# Shaping a minibinder against a cupin domain

The target was a cupin domain-containing protein from Candidatus Kryptonia. Its binding site spanned a strand bearing Tyr, Ile and Trp side chains and the neighboring loops. All structures and binding effects here were computed, and no binder was made or tested.

Target sequence: MKLTRWDKSYKPDVEELKNILRSEGMTPYIWMDEPGTYYGNHSHAFDEVRWVVSGKMRYGVNNEEFVLGPGDRLDLPAGTIHWARVEGDEPVVYLCASK

Starting 92-residue minibinder: NKLSEEEKKELVEKLKERFKKNPEVFEDLGGRYKKKVFAGFSPEQMKKIKEKLSKLSDEELYEIAKKAVGDDKEKAQIAAHILAAAAGGKKQ

Folding the sequences together gives this model.
Amino acid sequence: MKLTRWDKSYKPDVEELKNILRSEGMTPYIWMDEPGTYYGNHSHAFDEVRWVVSGKMRYGVNNEEFVLGPGDRLDLPAGTIHWARVEGDEPVVYLCASK
Amino acid sequence: NKLSEEEKKELVEKLKERFKKNPEVFEDLGGRYKKKVFAGFSPEQMKKIKEKLSKLSDEELYEIAKKAVGDDKEKAQIAAHILAAAAGGKKQ
Repeated sequence: MKLTRWDKSYKPDVEELKNILRSEGMTPYIWMDEPGTYYGNHSHAFDEVRWVVSGKMRYGVNNEEFVLGPGDRLDLPAGTIHWARVEGDEPVVYLCASK
Repeated sequence: NKLSEEEKKELVEKLKERFKKNPEVFEDLGGRYKKKVFAGFSPEQMKKIKEKLSKLSDEELYEIAKKAVGDDKEKAQIAAHILAAAAGGKKQ
């Protein structure tokens, strides 16, 4: 798995991020989850990308935990077991894509 | 404990109708409307649908979603995400 932290001085822009994902051959869609939402340990048959636009999402991968905030991107190879939970009291908005 | 092909067909037909009634789930941030797909289900109906969905692999969920909403990859992914959330939050 690969974690890429946001290194820009401006806030992430949905259309900019979508265009990046499309240029990588993916079909992105934007999603929102309310506080309290939890996705238990699972894996996907496809390579997956999650890219946070606003709010925070906590992930557990390979016995590690980390929080994605605005602009942070997680690339999950097919078969990577992970869980995810909305962090804090704000909704999380993120792009989902697979290849 | 797998769903039969007949059970899958019945699920697809029910889901076609539910997604047709709730096209806003395919708009940006459509996840805000994901609960509307199952609006009006009794607790027992929700338990039954959740049990069926939990028996499906990620790949099977995607295939059922594709049959329910069509071959547009984005729409099929969105529908599969809604079904995964309904199954008890097992998938993104």

Initially, the binder's fifth helix lay against target Tyr29 and Trp31, with binder His81 hydrogen-bonding to both. Binder Asp28 formed a salt bridge with target Lys18. Each design was built from the current lead and compared with it, beginning with this starting binder.

## The tail and the fifth helix

Swapping Gly89 to Arg in the binder's tail left predicted affinity about the same. The glycine's backbone hydrogen bond to target Gly40 gave way to glancing contact with target Thr37 and Tyr38. The swap was not kept.

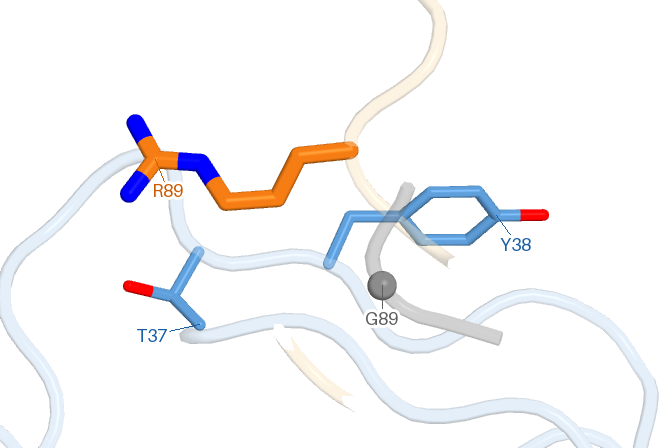
Gly89 to Arg near target Thr37 and Tyr38, with the old binder overlaid on the new pose, the old side chain gray, the new one orange and target residues blue. The close-ups each come from a single predicted structure, whose polar contacts are dashed; the text goes by what most predictions agree on, which may be fewer bonds.

With Glu74 changed to Asp in the fifth helix, predicted affinity rose. The shorter acid rested against target Thr27 instead of Tyr29. The pose shifted, and binder Lys34 gained contact with target Trp31 and a hydrogen bond to the Met32 backbone, so the benefit may have come from reseating the binder. This became the current lead.

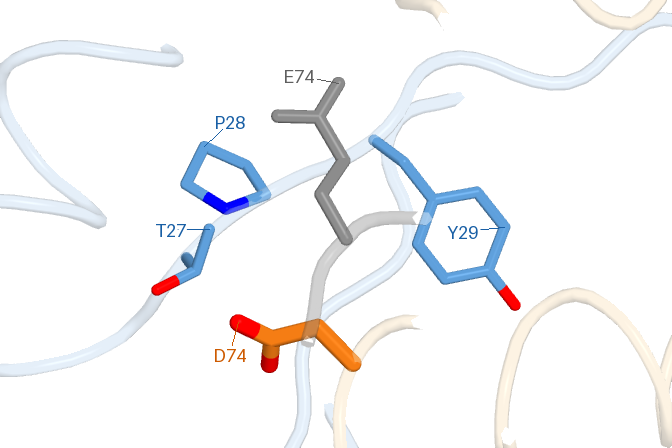
Glu74 to Asp beside target Thr27, Pro28 and Tyr29.

Two loop swaps, Gly31 to Asn and Gly89 to Pro, together weakened predicted binding. Both glycines had only grazed the target. Asn31 now met target Trp31 and bonded to the Met32 backbone, while Pro89 leaned on target Tyr38. Lost backbone freedom may have outweighed these gains, and the pair was dropped.

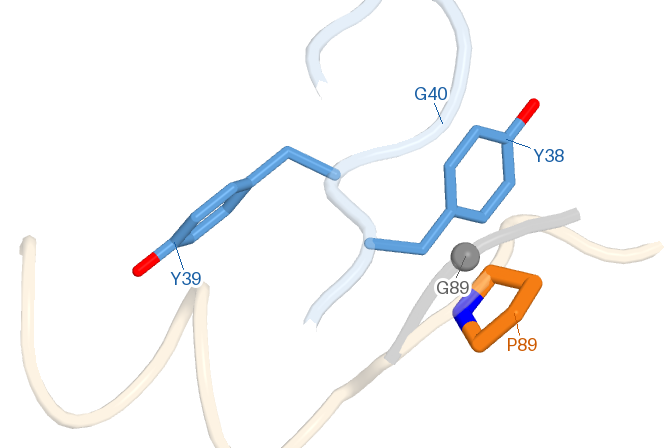
Gly89 to Pro near target Tyr38, Tyr39 and Gly40.

The predicted effect of Asp74 to Asn, Gln77 to Phe and Lys90 to Leu was negative. Asn74 still touched target Thr27, and Leu90 remained peripheral. Phe77 lay against target Phe46 and Ser98 but could not make the glutamine's hydrogen bond to Ser98. The pose also moved, breaking binder Asp28's salt bridge. No single cause stood out, and the lead stayed.

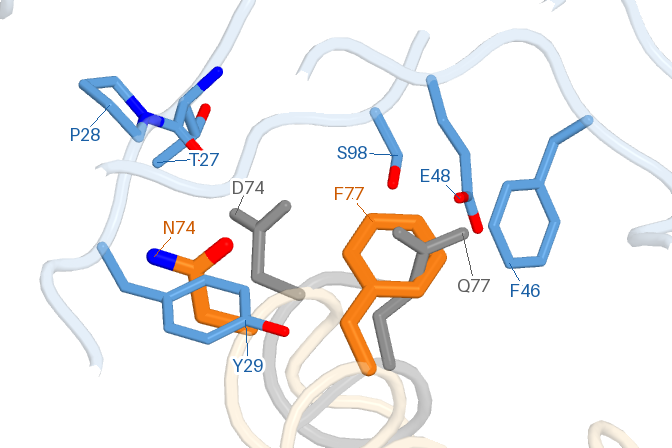
Gln77 to Phe and Asp74 to Asn, with target Thr27, Tyr29, Phe46 and Ser98.

A design with Gln77 to Arg, Ala84 to Glu and Gln92 to Glu was predicted to bind more tightly. Arg77 kept the hydrogen bond to target Ser98 while packing against it and Phe46, a job suited to a long chain with a polar tip. Glu84 retained alanine's contact with target Tyr39 and added a hydrogen bond to target His44. Position 92 lost its contact with target Tyr38. All three entered the current lead, with the credit undivided.

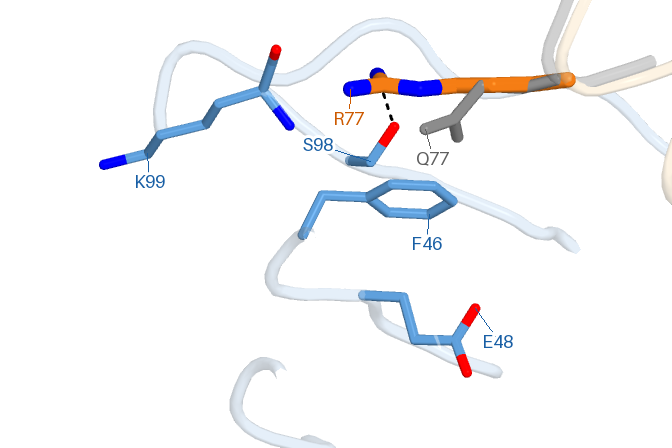
Gln77 to Arg among target Phe46, Glu48, Ser98 and Lys99.

Combining Gly30 to Met, Arg77 to Met and Gly89 to Tyr made predicted affinity fall sharply. Met30 reached target Ile30 and Val93, and Tyr89 touched target Gly40. Met77 preserved the packing but lost the bond to target Ser98. That loss, or crowding where the glycines had been, could explain the fall. None was kept.

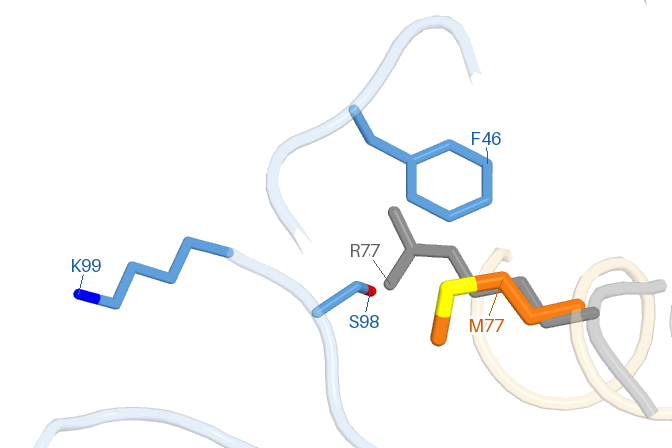
Arg77 to Met beside target Phe46, Ser98 and Lys99.

Lys90 to Pro, alone, was expected to hurt binding and was discarded. Both residues merely brushed the target near its Gly40, so the contacts offered no explanation. Proline may have restricted the tail's shape.

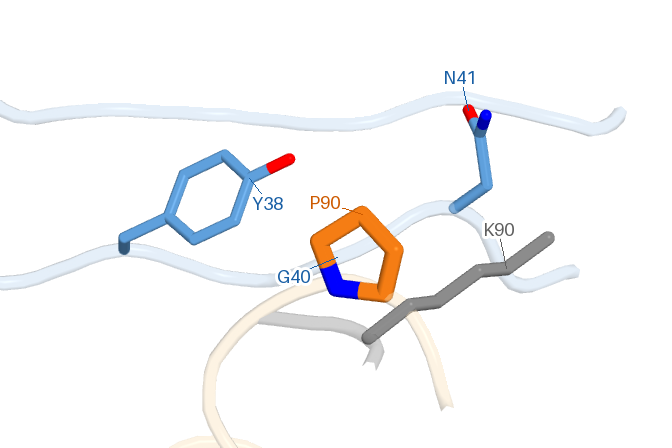
Lys90 to Pro near target Tyr38, Gly40 and Asn41.

Predicted binding was also weaker with Arg77 to Trp and Lys90 to Ser. The tryptophan extended its packing to target Lys99 but made no hydrogen bond to Ser98, and Ser90 had no stable contact. Extra bulk seemed a poor substitute for the polar bond, though the tail swap could have contributed. The lead was unchanged.

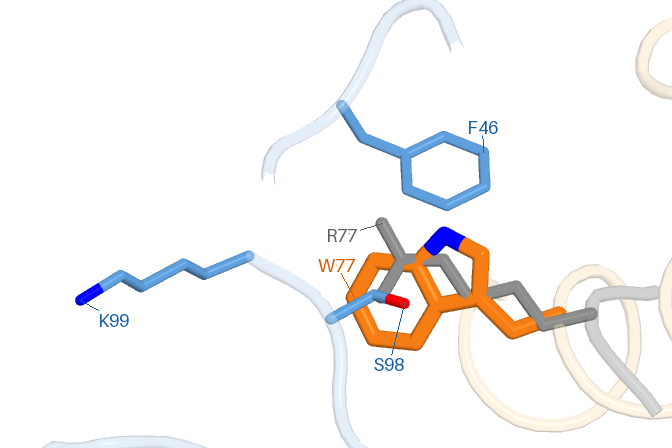
Arg77 to Trp against target Phe46, Ser98 and Lys99.

## The Ile30 to Met32 strand and its surroundings

Asp28 to Val with Glu84 to Tyr lowered predicted affinity. Valine gave up the salt bridge to target Lys18 and the contact with target Ile30. Tyr84 spread across target Tyr39, His42 and His44, trading the His44 hydrogen bond for one to the Ser43 backbone. The broader contact apparently did not repay these losses, and both swaps were set aside.

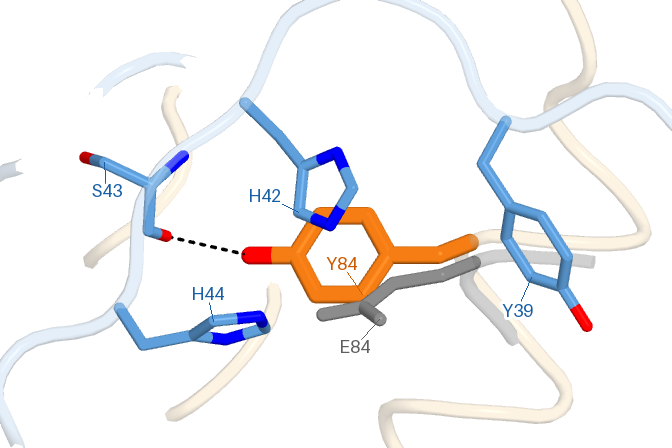
Glu84 to Tyr among target Tyr39, His42, Ser43 and His44.

Arg32 to Tyr, in the second helix, had a roughly neutral predicted effect and was not adopted. Either side chain lay against target Met32, suggesting that this contact did not need a charge.

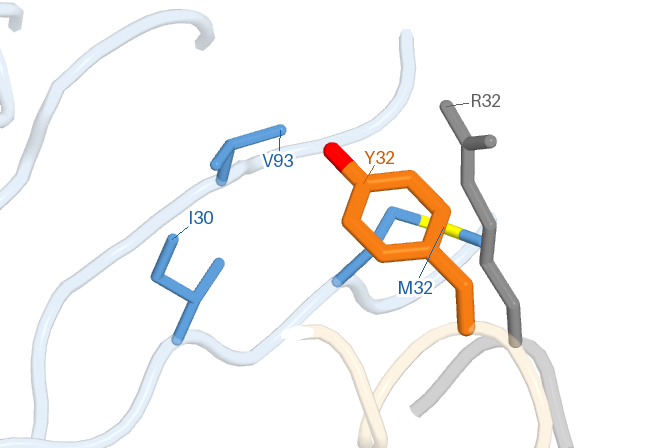
Arg32 to Tyr near target Ile30, Met32 and Val93.

With Asp28 to Tyr and His81 to Tyr, predicted binding was far weaker. No reliable pose emerged, so the new contacts were unknown. Besides removing Asp28's salt bridge, the design replaced a histidine that had nestled among and hydrogen-bonded to target Tyr29, Trp31, Tyr39 and Tyr94. A larger ring may not have fitted there. The lead stood.

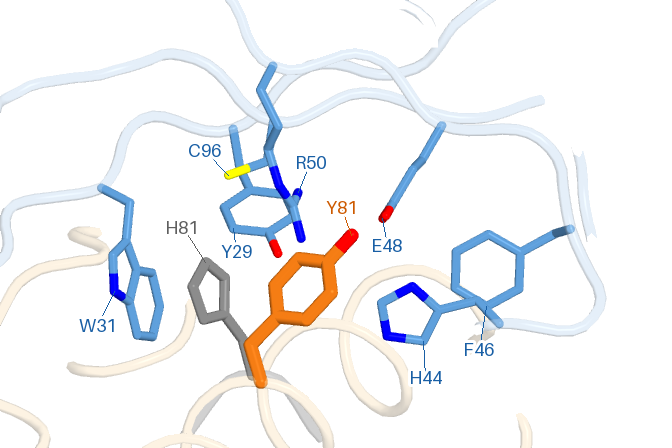
His81 to Tyr, overlaid on the earlier design's pose, with target Tyr29, Trp31, His44 and Cys96.

## The Phe46 patch and nearby loops

On its own, Arg77 to Gly caused a large fall in predicted affinity and was rejected. The contacts with target Phe46 and Ser98 vanished, as did binder Glu84's bond to target His44. This single swap pointed to the importance of the side chain at 77, although glycine may also have loosened the helix.

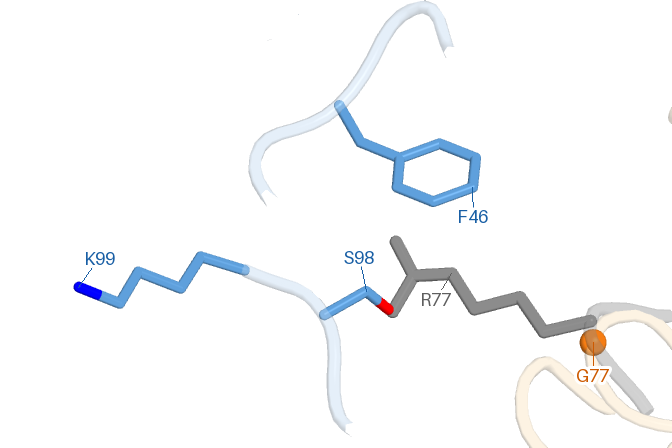
Arg77 to Gly near target Phe46, Ser98 and Lys99.

Gly88 to Ile with Lys91 to Arg gave stronger predicted binding. At the end of the fifth helix, isoleucine replaced a backbone bond to target Gly40 with nonpolar packing against target Tyr39 and His42. Where Lys91 had lacked a lasting partner, arginine reached target Thr37 and formed a salt bridge with target Glu34. Either could have helped, and both joined the current lead.

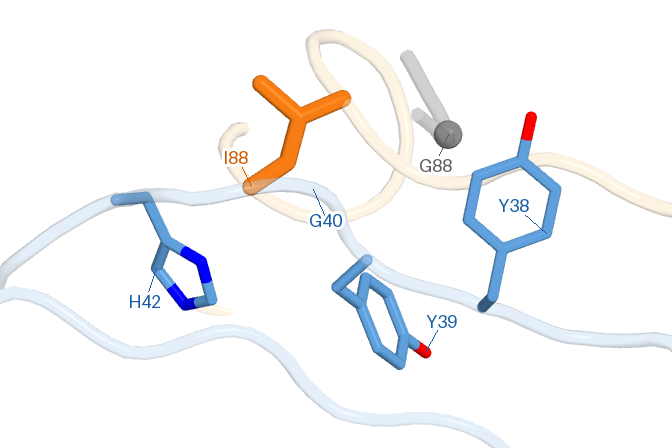
Gly88 to Ile beside target Tyr38, Tyr39, Gly40 and His42.

Lys34 to Leu plus Tyr62 to Val was expected to hurt binding severely. Lys34 had lain against target Trp31 and bonded to the Met32 backbone, while Tyr62, in the fourth helix, had met target Phe46. Neither replacement held a contact, probably for lack of reach. Neither was kept.

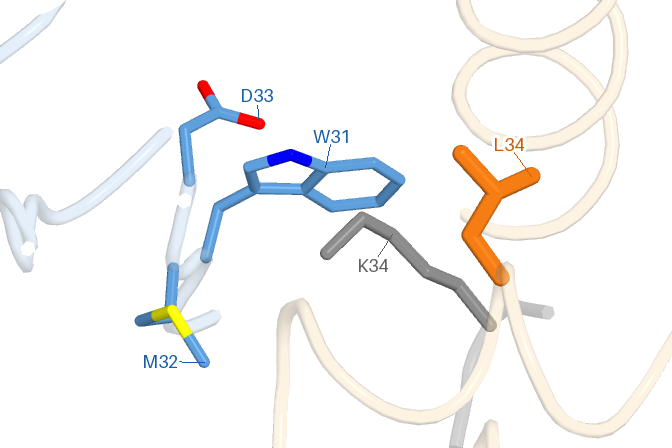
Lys34 to Leu near target Trp31, Met32 and Asp33.

Predicted affinity fell with Gly30 to Ala, Asp58 to Glu and Tyr62 to His. Ala30 gained contact with target Trp31, and Glu58 traded a hydrogen bond to target Ser43 for bonds to target His44 and the Ala45 backbone. His62, like valine before it, lost target Phe46, a plausible but unisolated cause. The lead remained.

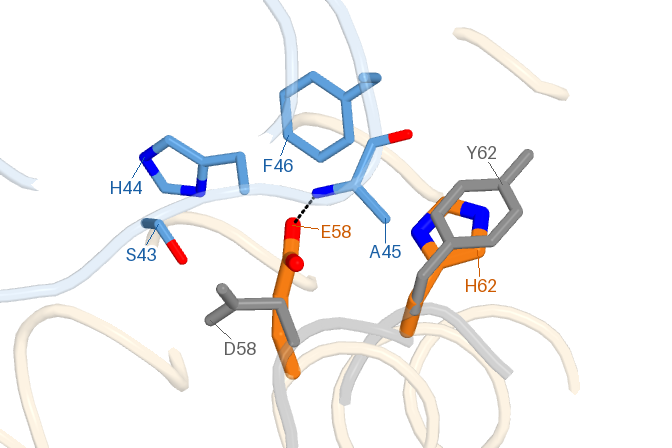
Asp58 to Glu and Tyr62 to His along target Ser43, His44, Ala45 and Phe46.

Trimming Ile78 to Val made little difference to predicted binding. Both branched side chains rested on target Tyr29, so the extra carbon seemed dispensable. The lead kept isoleucine.

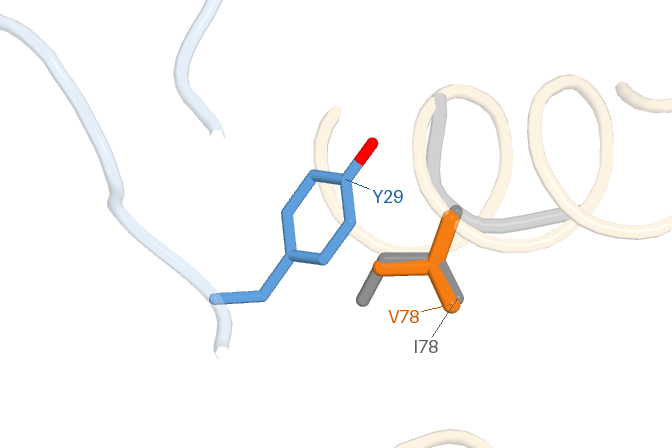
Ile78 to Val against target Tyr29.

## What the target wants from a binder

The best design carried Asp74, Arg77, Glu84, Ile88, Arg91 and Glu92. Its modelled interface was confident, and it was predicted to bind far more tightly than the start.

Final sequence: NKLSEEEKKELVEKLKERFKKNPEVFEDLGGRYKKKVFAGFSPEQMKKIKEKLSKLSDEELYEIAKKAVGDDKDKARIAAHILEAAAIGKRE

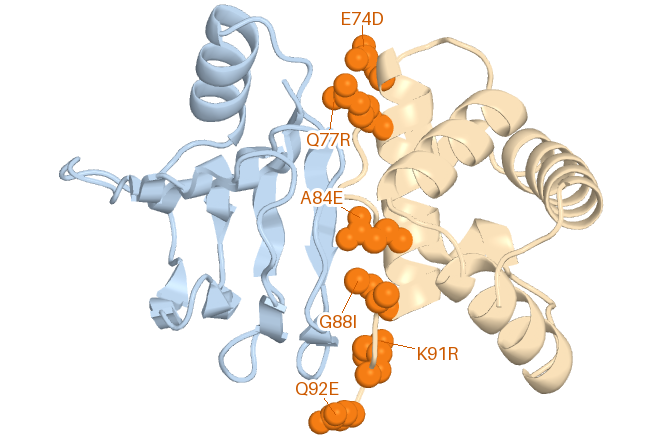
The whole final complex, with the target pale blue, the binder pale orange and side chains that differ from the start as orange spheres.

The predictions favored a fifth helix covering target Tyr29, Trp31 and Tyr39, with His81 at its center and nonpolar residues at 78, 82, 85 and 88. They favored a short acid at binder position 74 by target Thr27, and a long hydrogen-bonding side chain at 77 for target Phe46 and Ser98.

Support was less direct, coming from combined swaps, for binder Glu84 by the target's histidines, Ile88 on target Tyr39 and Arg91 opposite target Glu34. The same applied to keeping binder Asp28 by target Lys18, Lys34 on target Trp31 and Tyr62 on target Phe46. Binder positions 32 and 78 tolerated the substitutions tried.

The predictions argued against glycine at 77 and proline at 90 and, more tentatively, against enlarging His81, replacing the loop glycines at 30 and 31, or trading polar bonds for hydrophobic bulk.